Q: The target is a protein from Streptosporangiaceae containing a formamidopyrimidine-DNA glycosylase catalytic domain, and the binder is a 64-residue minibinder.

Target: MPEGHLVHRYADEQHEALAGRVVRATSPQGRFDAGPYDGRVVEGVEALGKHLLYWVEDAPPIHVHLGMQGLFLRYDDPAAGPRKGTRLRPATGDAAFDLIAPARCEPMDERAMAALRAATGPDPLRRDGDRGEAVRRLLATRVPVGATYACPADQHLQAI

Starting binder: DSEEEFKEKFDYLIEEFEDDAEAIIDYYFDDYKSGKGTLEEIIKKLKGIAEQFLEDLIKLIKSV

Computed backbone of the complex, before any changes:
């Protein structure tokens, strides 16, 4: 429902912080196998509707769907955290993002990749949609203060 | 055989639900008690976790 704008905002924030960088990848709660991603370059973080994708070198992309309950907590000092209940934590020397209670967090296989390509369309024409989404984000953004984590108020801002 | 497989998958769903609920409860105490969150937000998230668990359980039952 209104989480599409929040998901795109998460993708922008994480792309800015992670893209082109080597990350430490962990799963403090142990319910995601972060090992294949630890020490690899994140190529980009992308939102497609309500889905987040982490493009990672030499590894299957990571697919995240927050559902109604999921959230990220941002740490500007990676020595802070992680929360023990974190599903996935990508971190650099400058930032970490703790994923809490997502509906889905899993590697994408070949079938999932094909389905994603079909759902997102075949071409650069989707890039026009990305411009429209950026404008919608600017008009909808009422970001809580504090760069140290994303708090529940981000989900309330979607109601405005 | 298939009963054992069902029970293993069911146990995983229960454990995932418990872990995620605990994570949200820990978040509640950190943010709500510090004045940053609201009870309504936490209830909404717990409802979301419960709904996700039921959806996953229904899918598991239908796959038998």
């Amino acid at each position: 429902m209104p989480e599409g704008h929040l998901v795109h905002r998460y993708a922008d924030e994480q792309h800015e912080a992670l893209a082109g960088r080597v990350v430490r990848a962990t799963s403090p709660q142990g319910r995601f196998d972060a090992g294949p991603y630890d020490g690899r370059v994140v190529e980009g973080v992308e939102a497609l509707g309500k889905h987040l994708l982490y493009w990672v070198e030499d590894a299957p992309p990571i697919h995240v769907h927050l559902g109604m309950q999921g959230l990220f907590l941002r740490y500007d000092d990676p020595a802070a955290g992680p929360r023990k209940g974190t599903r996935l934590r990508p971190a650099t020397g400058d930032a970490a993002f703790d994923l809490i209670a997502p509906a889905r967090c899993e590697p994408m296989d070949e079938r999932a990749m094909a389905a994603l390509r079909a759902a997102t369309g075949p071409d650069p024409l989707r890039r026009d949609g990305d411009r429209g989404e950026a404008v919608r984000r600017l008009l909808a953004t009422r970001v809580p203060v504090g760069a140290t984590y994303a708090c529940p108020a981000d989900q309330h801002l979607q109601a405005i | 055989d298939s009963e054992e497989e069902f029970k293993e998958k069911f146990d995983y769903l229960i454990e995932e639900f418990e872990d995620d609920a605990e994570a949200i409860i820990d978040y509640y105490f950190d943010d709500y008690k510090s004045g940053k969150g609201t009870l309504e937000e936490i209830i909404k998230k717990l409802k979301g976790i419960a709904e996700q668990f039921l959806e996953d359980l229904i899918k598991l039952i239908k796959s038998v």

What is the site like?

A: Target strands supply hydrophobic L71, L73, I100 and A103, along with R87 and R104. Its loops add Q29, M68, Q69, A101 and the basic R31, R83 and K84. The binder has two helices. All structures and outcomes here are computed predictions, untested by experiment.

Q: Are E to D at position 15, D to G at 30 and D to N at 56 likely to make the binder stickier?

A: Yes, likely stickier, so this variant becomes the parent sequence. Salt bridges from these positions to target R31, R83 and R104 disappear. However, the binder shifts: its D26 pairs with R83, and its I24 reaches target L71 and I100. The added hydrophobic packing may outweigh the losses.

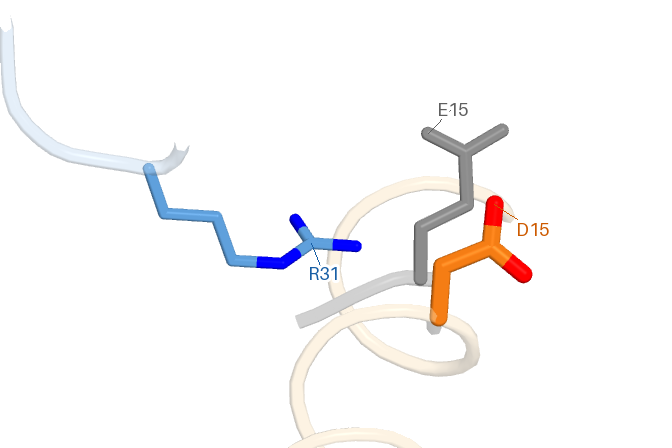
E to D at position 15 near target R31, with the old side chain gray, the new one orange and target residues blue. Dashes in these pictures mark polar contacts in a single prediction; the text counts only contacts that most of the models share.

Q: Rank D to Q at position 31, Q to N at 52 and K to R at 59 against the parent sequence.

A: The variant is predicted stronger and is kept. Position 31 gives up a salt bridge to target R83, N52 still meets target A103, and R59 makes no lasting contact. Binder Y27 and Y28 settle against target R83 and L71 as other packing is lost. No single substitution can be credited.

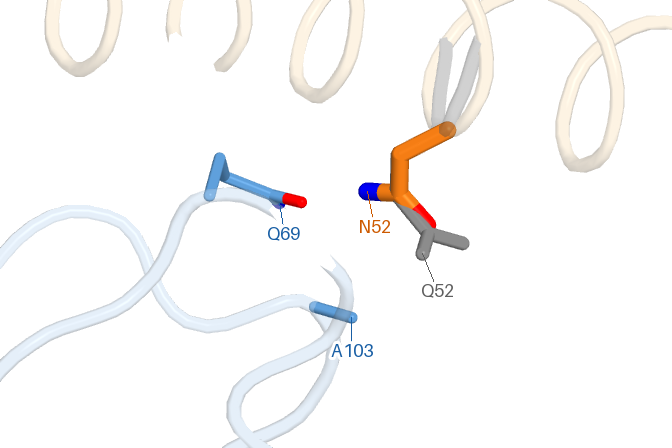
Q to N at position 52 near target Q69 and A103, with the old binder overlaid on the new pose.

Q: Would a variant with E to Y at position 5, N to F at 56 and L to I at 60 beat the parent sequence?

A: Probably not; it is predicted to fall short. None of the old residues holds the target steadily. Y5 now touches target L157 and F56 grazes A103 and R104, which leaves the decline unexplained.

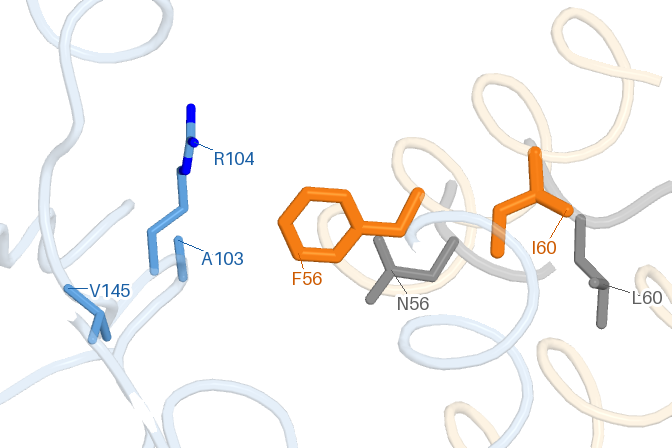
N to F at position 56 and L to I at 60, with target A103, R104 and V145.

Q: D to Y at position 26 and I to T at 49: gain, loss or wash?

A: A large predicted loss, with no reliable placement on the target. Tyrosine removes the charge that paired with target R83, and threonine puts a hydroxyl where isoleucine lay against target Q69. Either could matter.

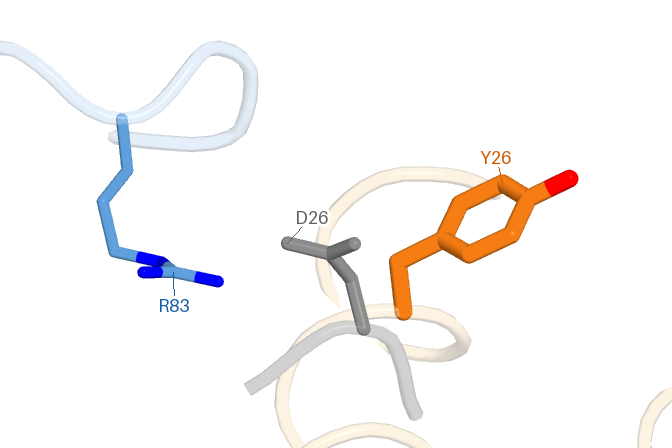
D to Y at position 26 near target R83, overlaid on the parent's pose.

Q: Explain what D to E at position 19 and I to V at 49 do to binding.

A: They enhance predicted binding and carry forward. The longer E19 keeps the salt bridge to target R31 and adds a hydrogen bond to Q29. V49, still hydrophobic and branched, stays against target Q69. Binder K45 switches its hydrogen bond from the target backbone at Q69 to that at M68.

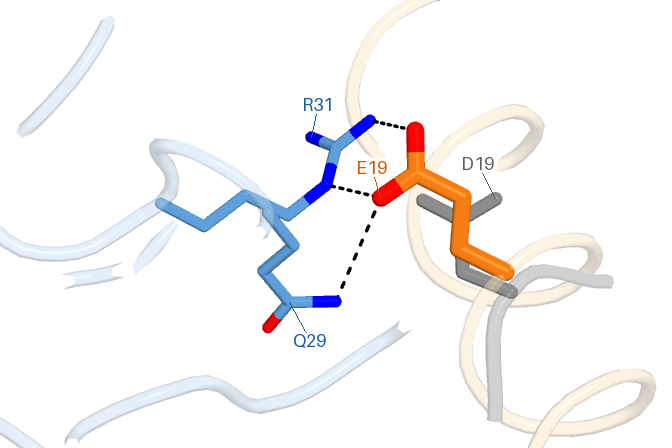
D to E at position 19, with target Q29 and R31.

Q: Are Y to Q at position 12 and G to Q at 48 likely to make it stickier?

A: No, likely less sticky. Q12 only brushes target R31, where the tyrosine packed. Q48 presses on target M68 and Q69, which glycine hardly reached, while binder Y28 leaves target L71. The extra bulk may nudge the second helix out of place.

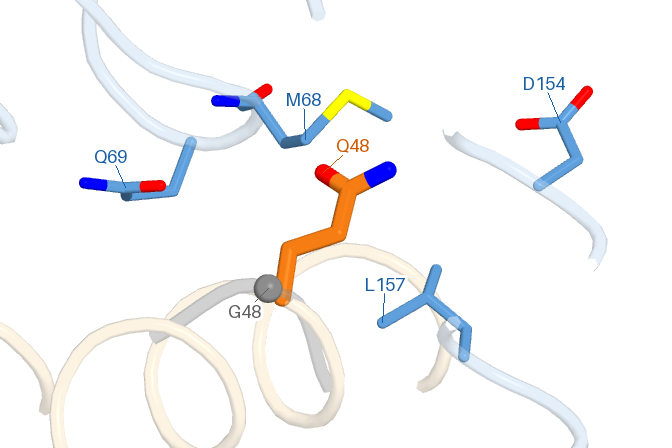
G to Q at position 48 near target M68 and Q69, with the old binder overlaid on the new pose.

Q: Which binds more strongly, the parent sequence or a variant with K to E at position 9, Y to A at 27 and Y to R at 28?

A: The parent sequence, by prediction. Y27 covered target L71, L73 and R83, whereas alanine reaches only L73. R28 still meets target L71, and position 9 contributes little either way. Uncovering that hydrophobic patch is a plausible cost.

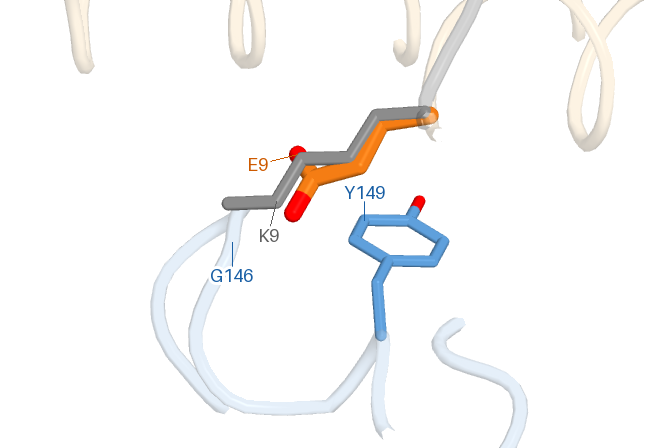
K to E at position 9 near target G146 and Y149, with the old binder overlaid on the new pose.

Q: If built, would a variant with I to F at position 25 and E to L at 51 beat the parent sequence?

A: Most likely, yes, and it becomes the new parent. Neither old residue makes steady target contact, nor does F25, and L51 merely skims target M68. Binder E22 gains a salt bridge to target K84 as D26 loses its own to R83. These contacts offer no clear explanation.

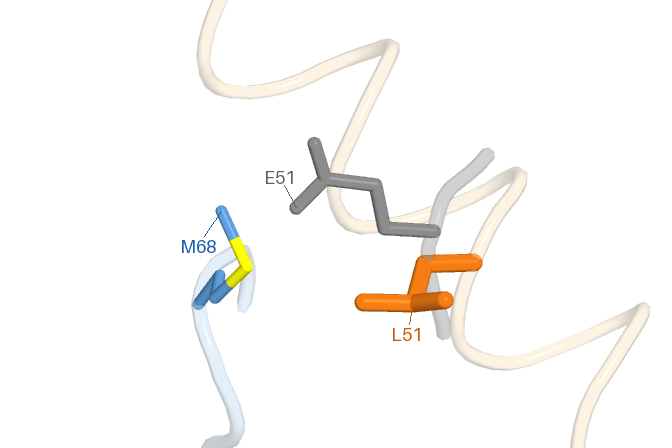
E to L at position 51 beside target M68.

Q: A quick check on D to E at position 20 and V to A at 49: gain, loss or wash?

A: A large computed loss. E20 keeps aspartate's contacts with target R87 and A101 and adds a hydrogen bond to Q29, while A49 still touches target Q69. Perhaps the longer acid or the smaller hydrophobe spoils the fit, but the contacts do not show it.

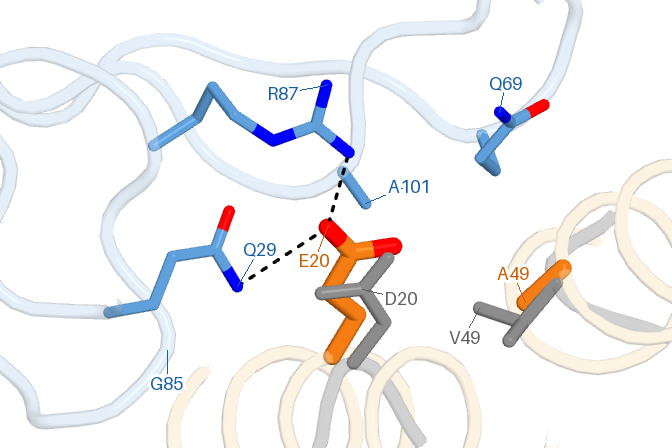
D to E at position 20 and V to A at 49, with target Q69, R87 and A101.

Q: What do D to Q at position 15 and I to H at 24 do to binding?

A: They severely impair predicted binding. Position 15 remains at the fringe of target R31. I24 rested on target A101, while H24 also reaches L71, I100 and Q69, hydrogen bonding to the Q69 backbone. A polar ring may suit this largely hydrophobic spot poorly, despite touching more.

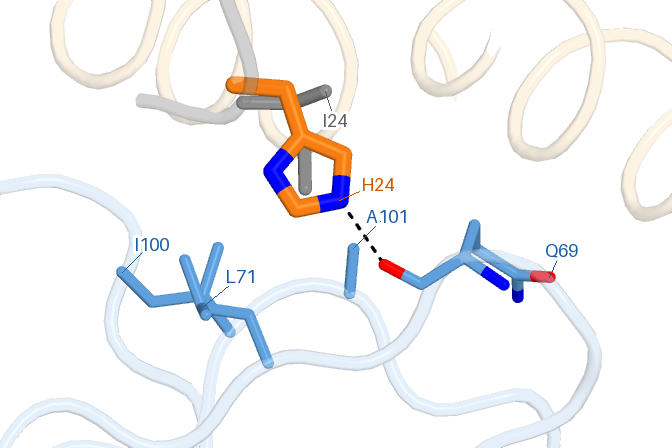
I to H at position 24, with target Q69, L71, I100 and A101.

Q: Are D to L at position 15, D to M at 20 and N to D at 52 likely to make it stickier?

A: No, likely far less sticky, and no dependable pose emerges. Methionine cannot replace D20's salt bridge to target R87, a possible cause. Position 15 also loses its charge near target R31, and 52 gains one beside target A103.

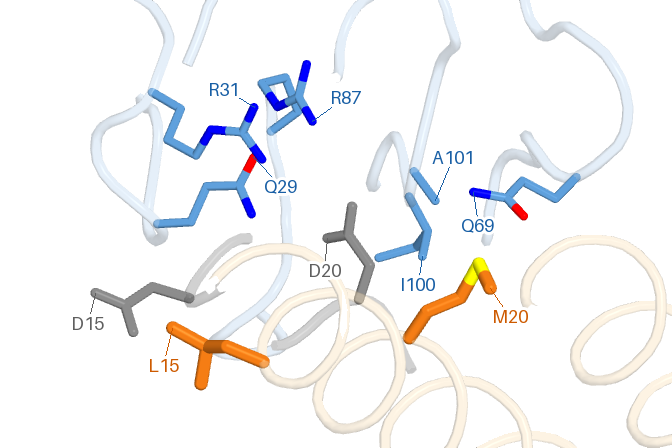
D to M at position 20 and D to L at 15, with target R31, R87 and A101.

Q: Rank E to P at position 16 and I to V at 24 against the parent sequence.

A: The parent is predicted to bind far more strongly. P16 still touches target R31 but loses the salt bridge to R87, and proline tends to disrupt helices. The shorter V24 scarcely reaches target A101, so it may underfill its site.

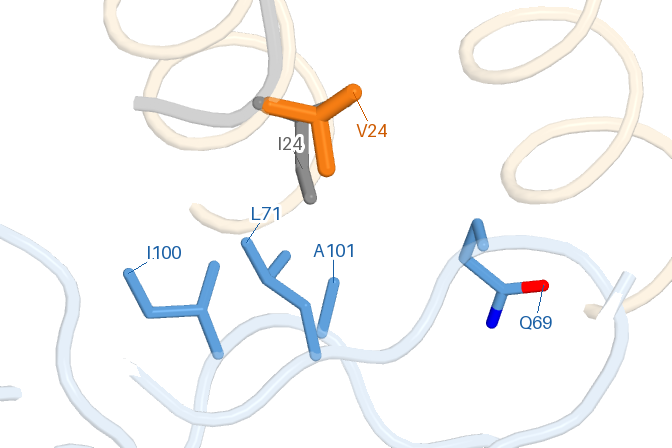
I to V at position 24, with target Q69, I100 and A101.

Q: Would E to N at position 19, D to N at 20 and Y to Q at 28 beat the parent sequence?

A: Probably not; they are predicted to be even, so the parent stays. Both asparagines give up salt bridges, but N19 still hydrogen bonds to target Q29, and N20 to target R87 and the P102 backbone. Q28 largely releases target L71, which binder I24 picks up. Binder D15 and E16 now pair with target R31, possibly compensating.

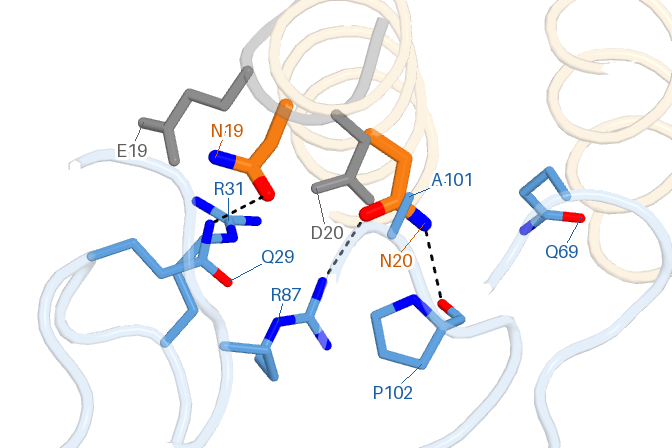
D to N at position 20 and E to N at 19, with target Q29, R31, R87 and P102.

Q: D to E at position 20, G to A at 48 and R to K at 59: gain, loss or wash?

A: A large predicted loss. E20 retains target R87 and A101, A48 presses on target M68 and Q69, and K59 lacks arginine's contact with target Y149. Glutamate at 20 and added bulk at 48 each appeared in an earlier decline, so both are suspects.

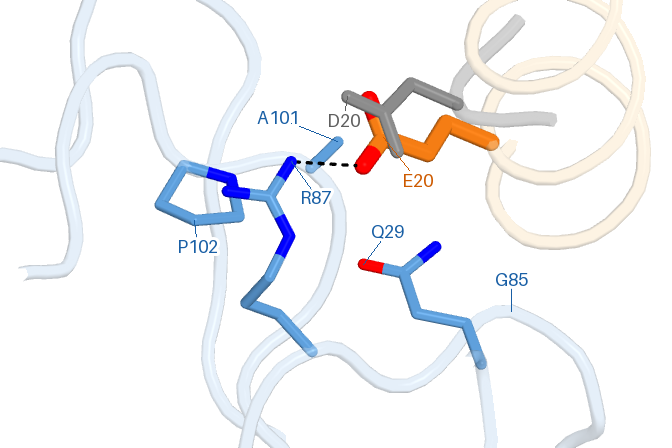
D to E at position 20, with target R87 and A101.

Q: Explain the effect of E to D at position 16 and V to H at 49.

A: They greatly impair modelled binding. D16 forms salt bridges with target R31 as well as R87, and H49 stays against target Q69. But the binder moves, parting its E19 from target Q29 and its E22 from K84. Histidine may be too bulky or polar for valine's place.

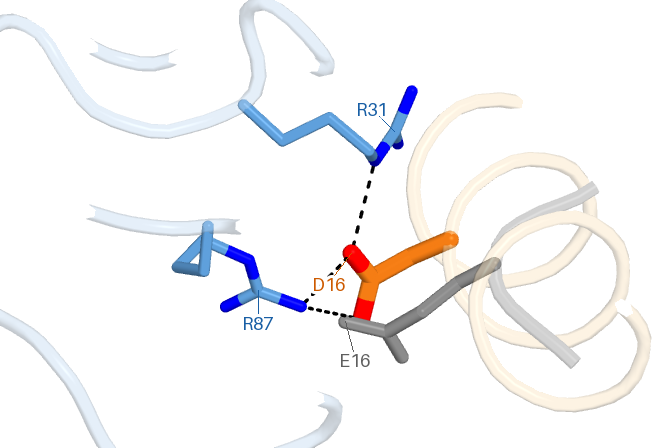
E to D at position 16, with target R31 and R87.

Q: Are E to R at position 8 and Y to D at 12 likely to make it stickier?

A: No, likely unchanged, and the parent remains. Position 8 has no steady target contact either way. D12 trades tyrosine's packing on target R31 for a salt bridge, apparently a fair exchange.

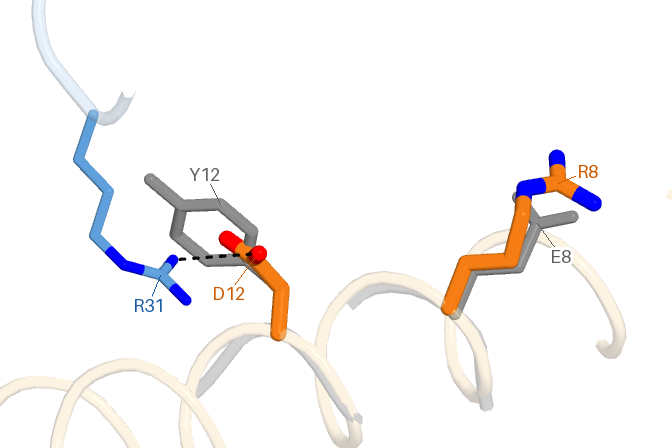
Y to D at position 12 and E to R at 8, with target R31.

Q: How do D to E at position 15, D to N at 26 and N to W at 52 rank against the parent sequence?

A: They look equivalent in prediction and are not kept. E15 reaches target R31 for a salt bridge, W52 adds a backbone hydrogen bond to the packing on target A103, and position 26 still just grazes target R83. Binder E22 loses target K84, perhaps offsetting the gains.

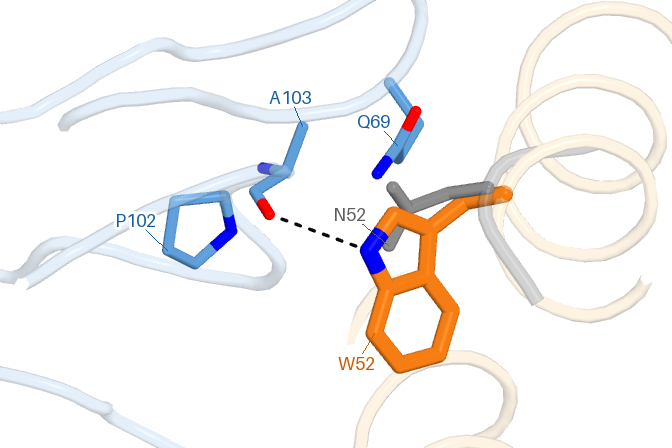
N to W at position 52, with target Q69, P102 and A103.

Q: Would E to D at position 19, A to V at 50 and E to D at 55 beat the parent sequence?

A: Probably not; a tie is predicted. D19 keeps target R31 but loses Q29, V50 makes no steady contact, and D55 drops a faint one with target Y149. That hydrogen bond to Q29 therefore seems dispensable.

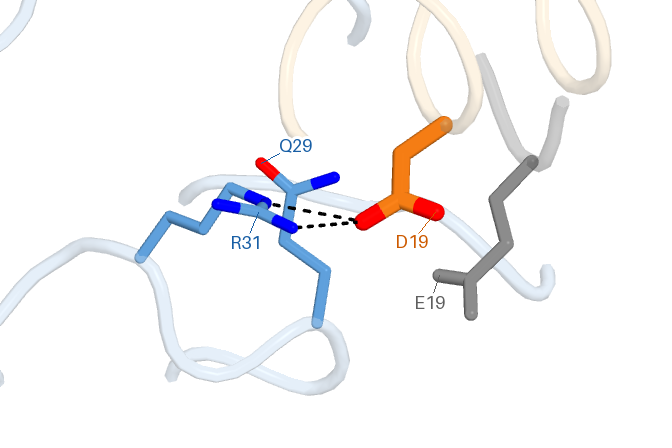
E to D at position 19, with target Q29 and R31.

Q: Which design is best overall?

A: The variant that introduced F25 and L51, which is predicted to bind far better than the start, with a confidently modelled interface.

Final binder: DSEEEFKEKFDYLIDEFEEDAEAIFDYYFGQYKSGKGTLEEIIKKLKGVALNFLENLIRLIKSV

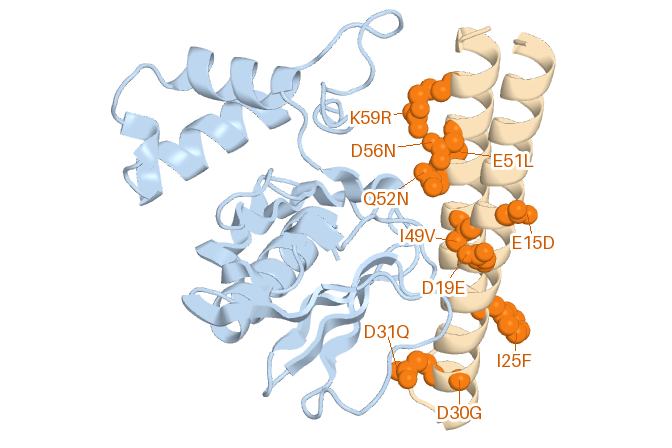
The final complex, with the target pale blue, the binder pale orange and side chains that differ from the start as orange spheres.

Q: What does this target want from a binder?

A: The predictions favor a first helix that meets target R31, R87 and K84 with acids at 16, 19, 20 and 22, though a variant with asparagines at 19 and 20 holds level. Tyrosine or aspartate suits position 12. They favor I24 on target A101 and an aromatic Y27 over target L71 and L73, with Y28 more replaceable. On the second helix, they favor K45, a glycine at 48 and valine or isoleucine at 49 beside target M68 and Q69, with N52 on target A103.

They disfavor variants carrying proline or aspartate at 16, glutamate or methionine at 20, histidine or valine at 24, alanine at 27, a side chain at 48, or threonine, alanine or histidine at 49. Every variant combines substitutions, so these preferences are inferences, but a close fit seems to matter more than extra contacts.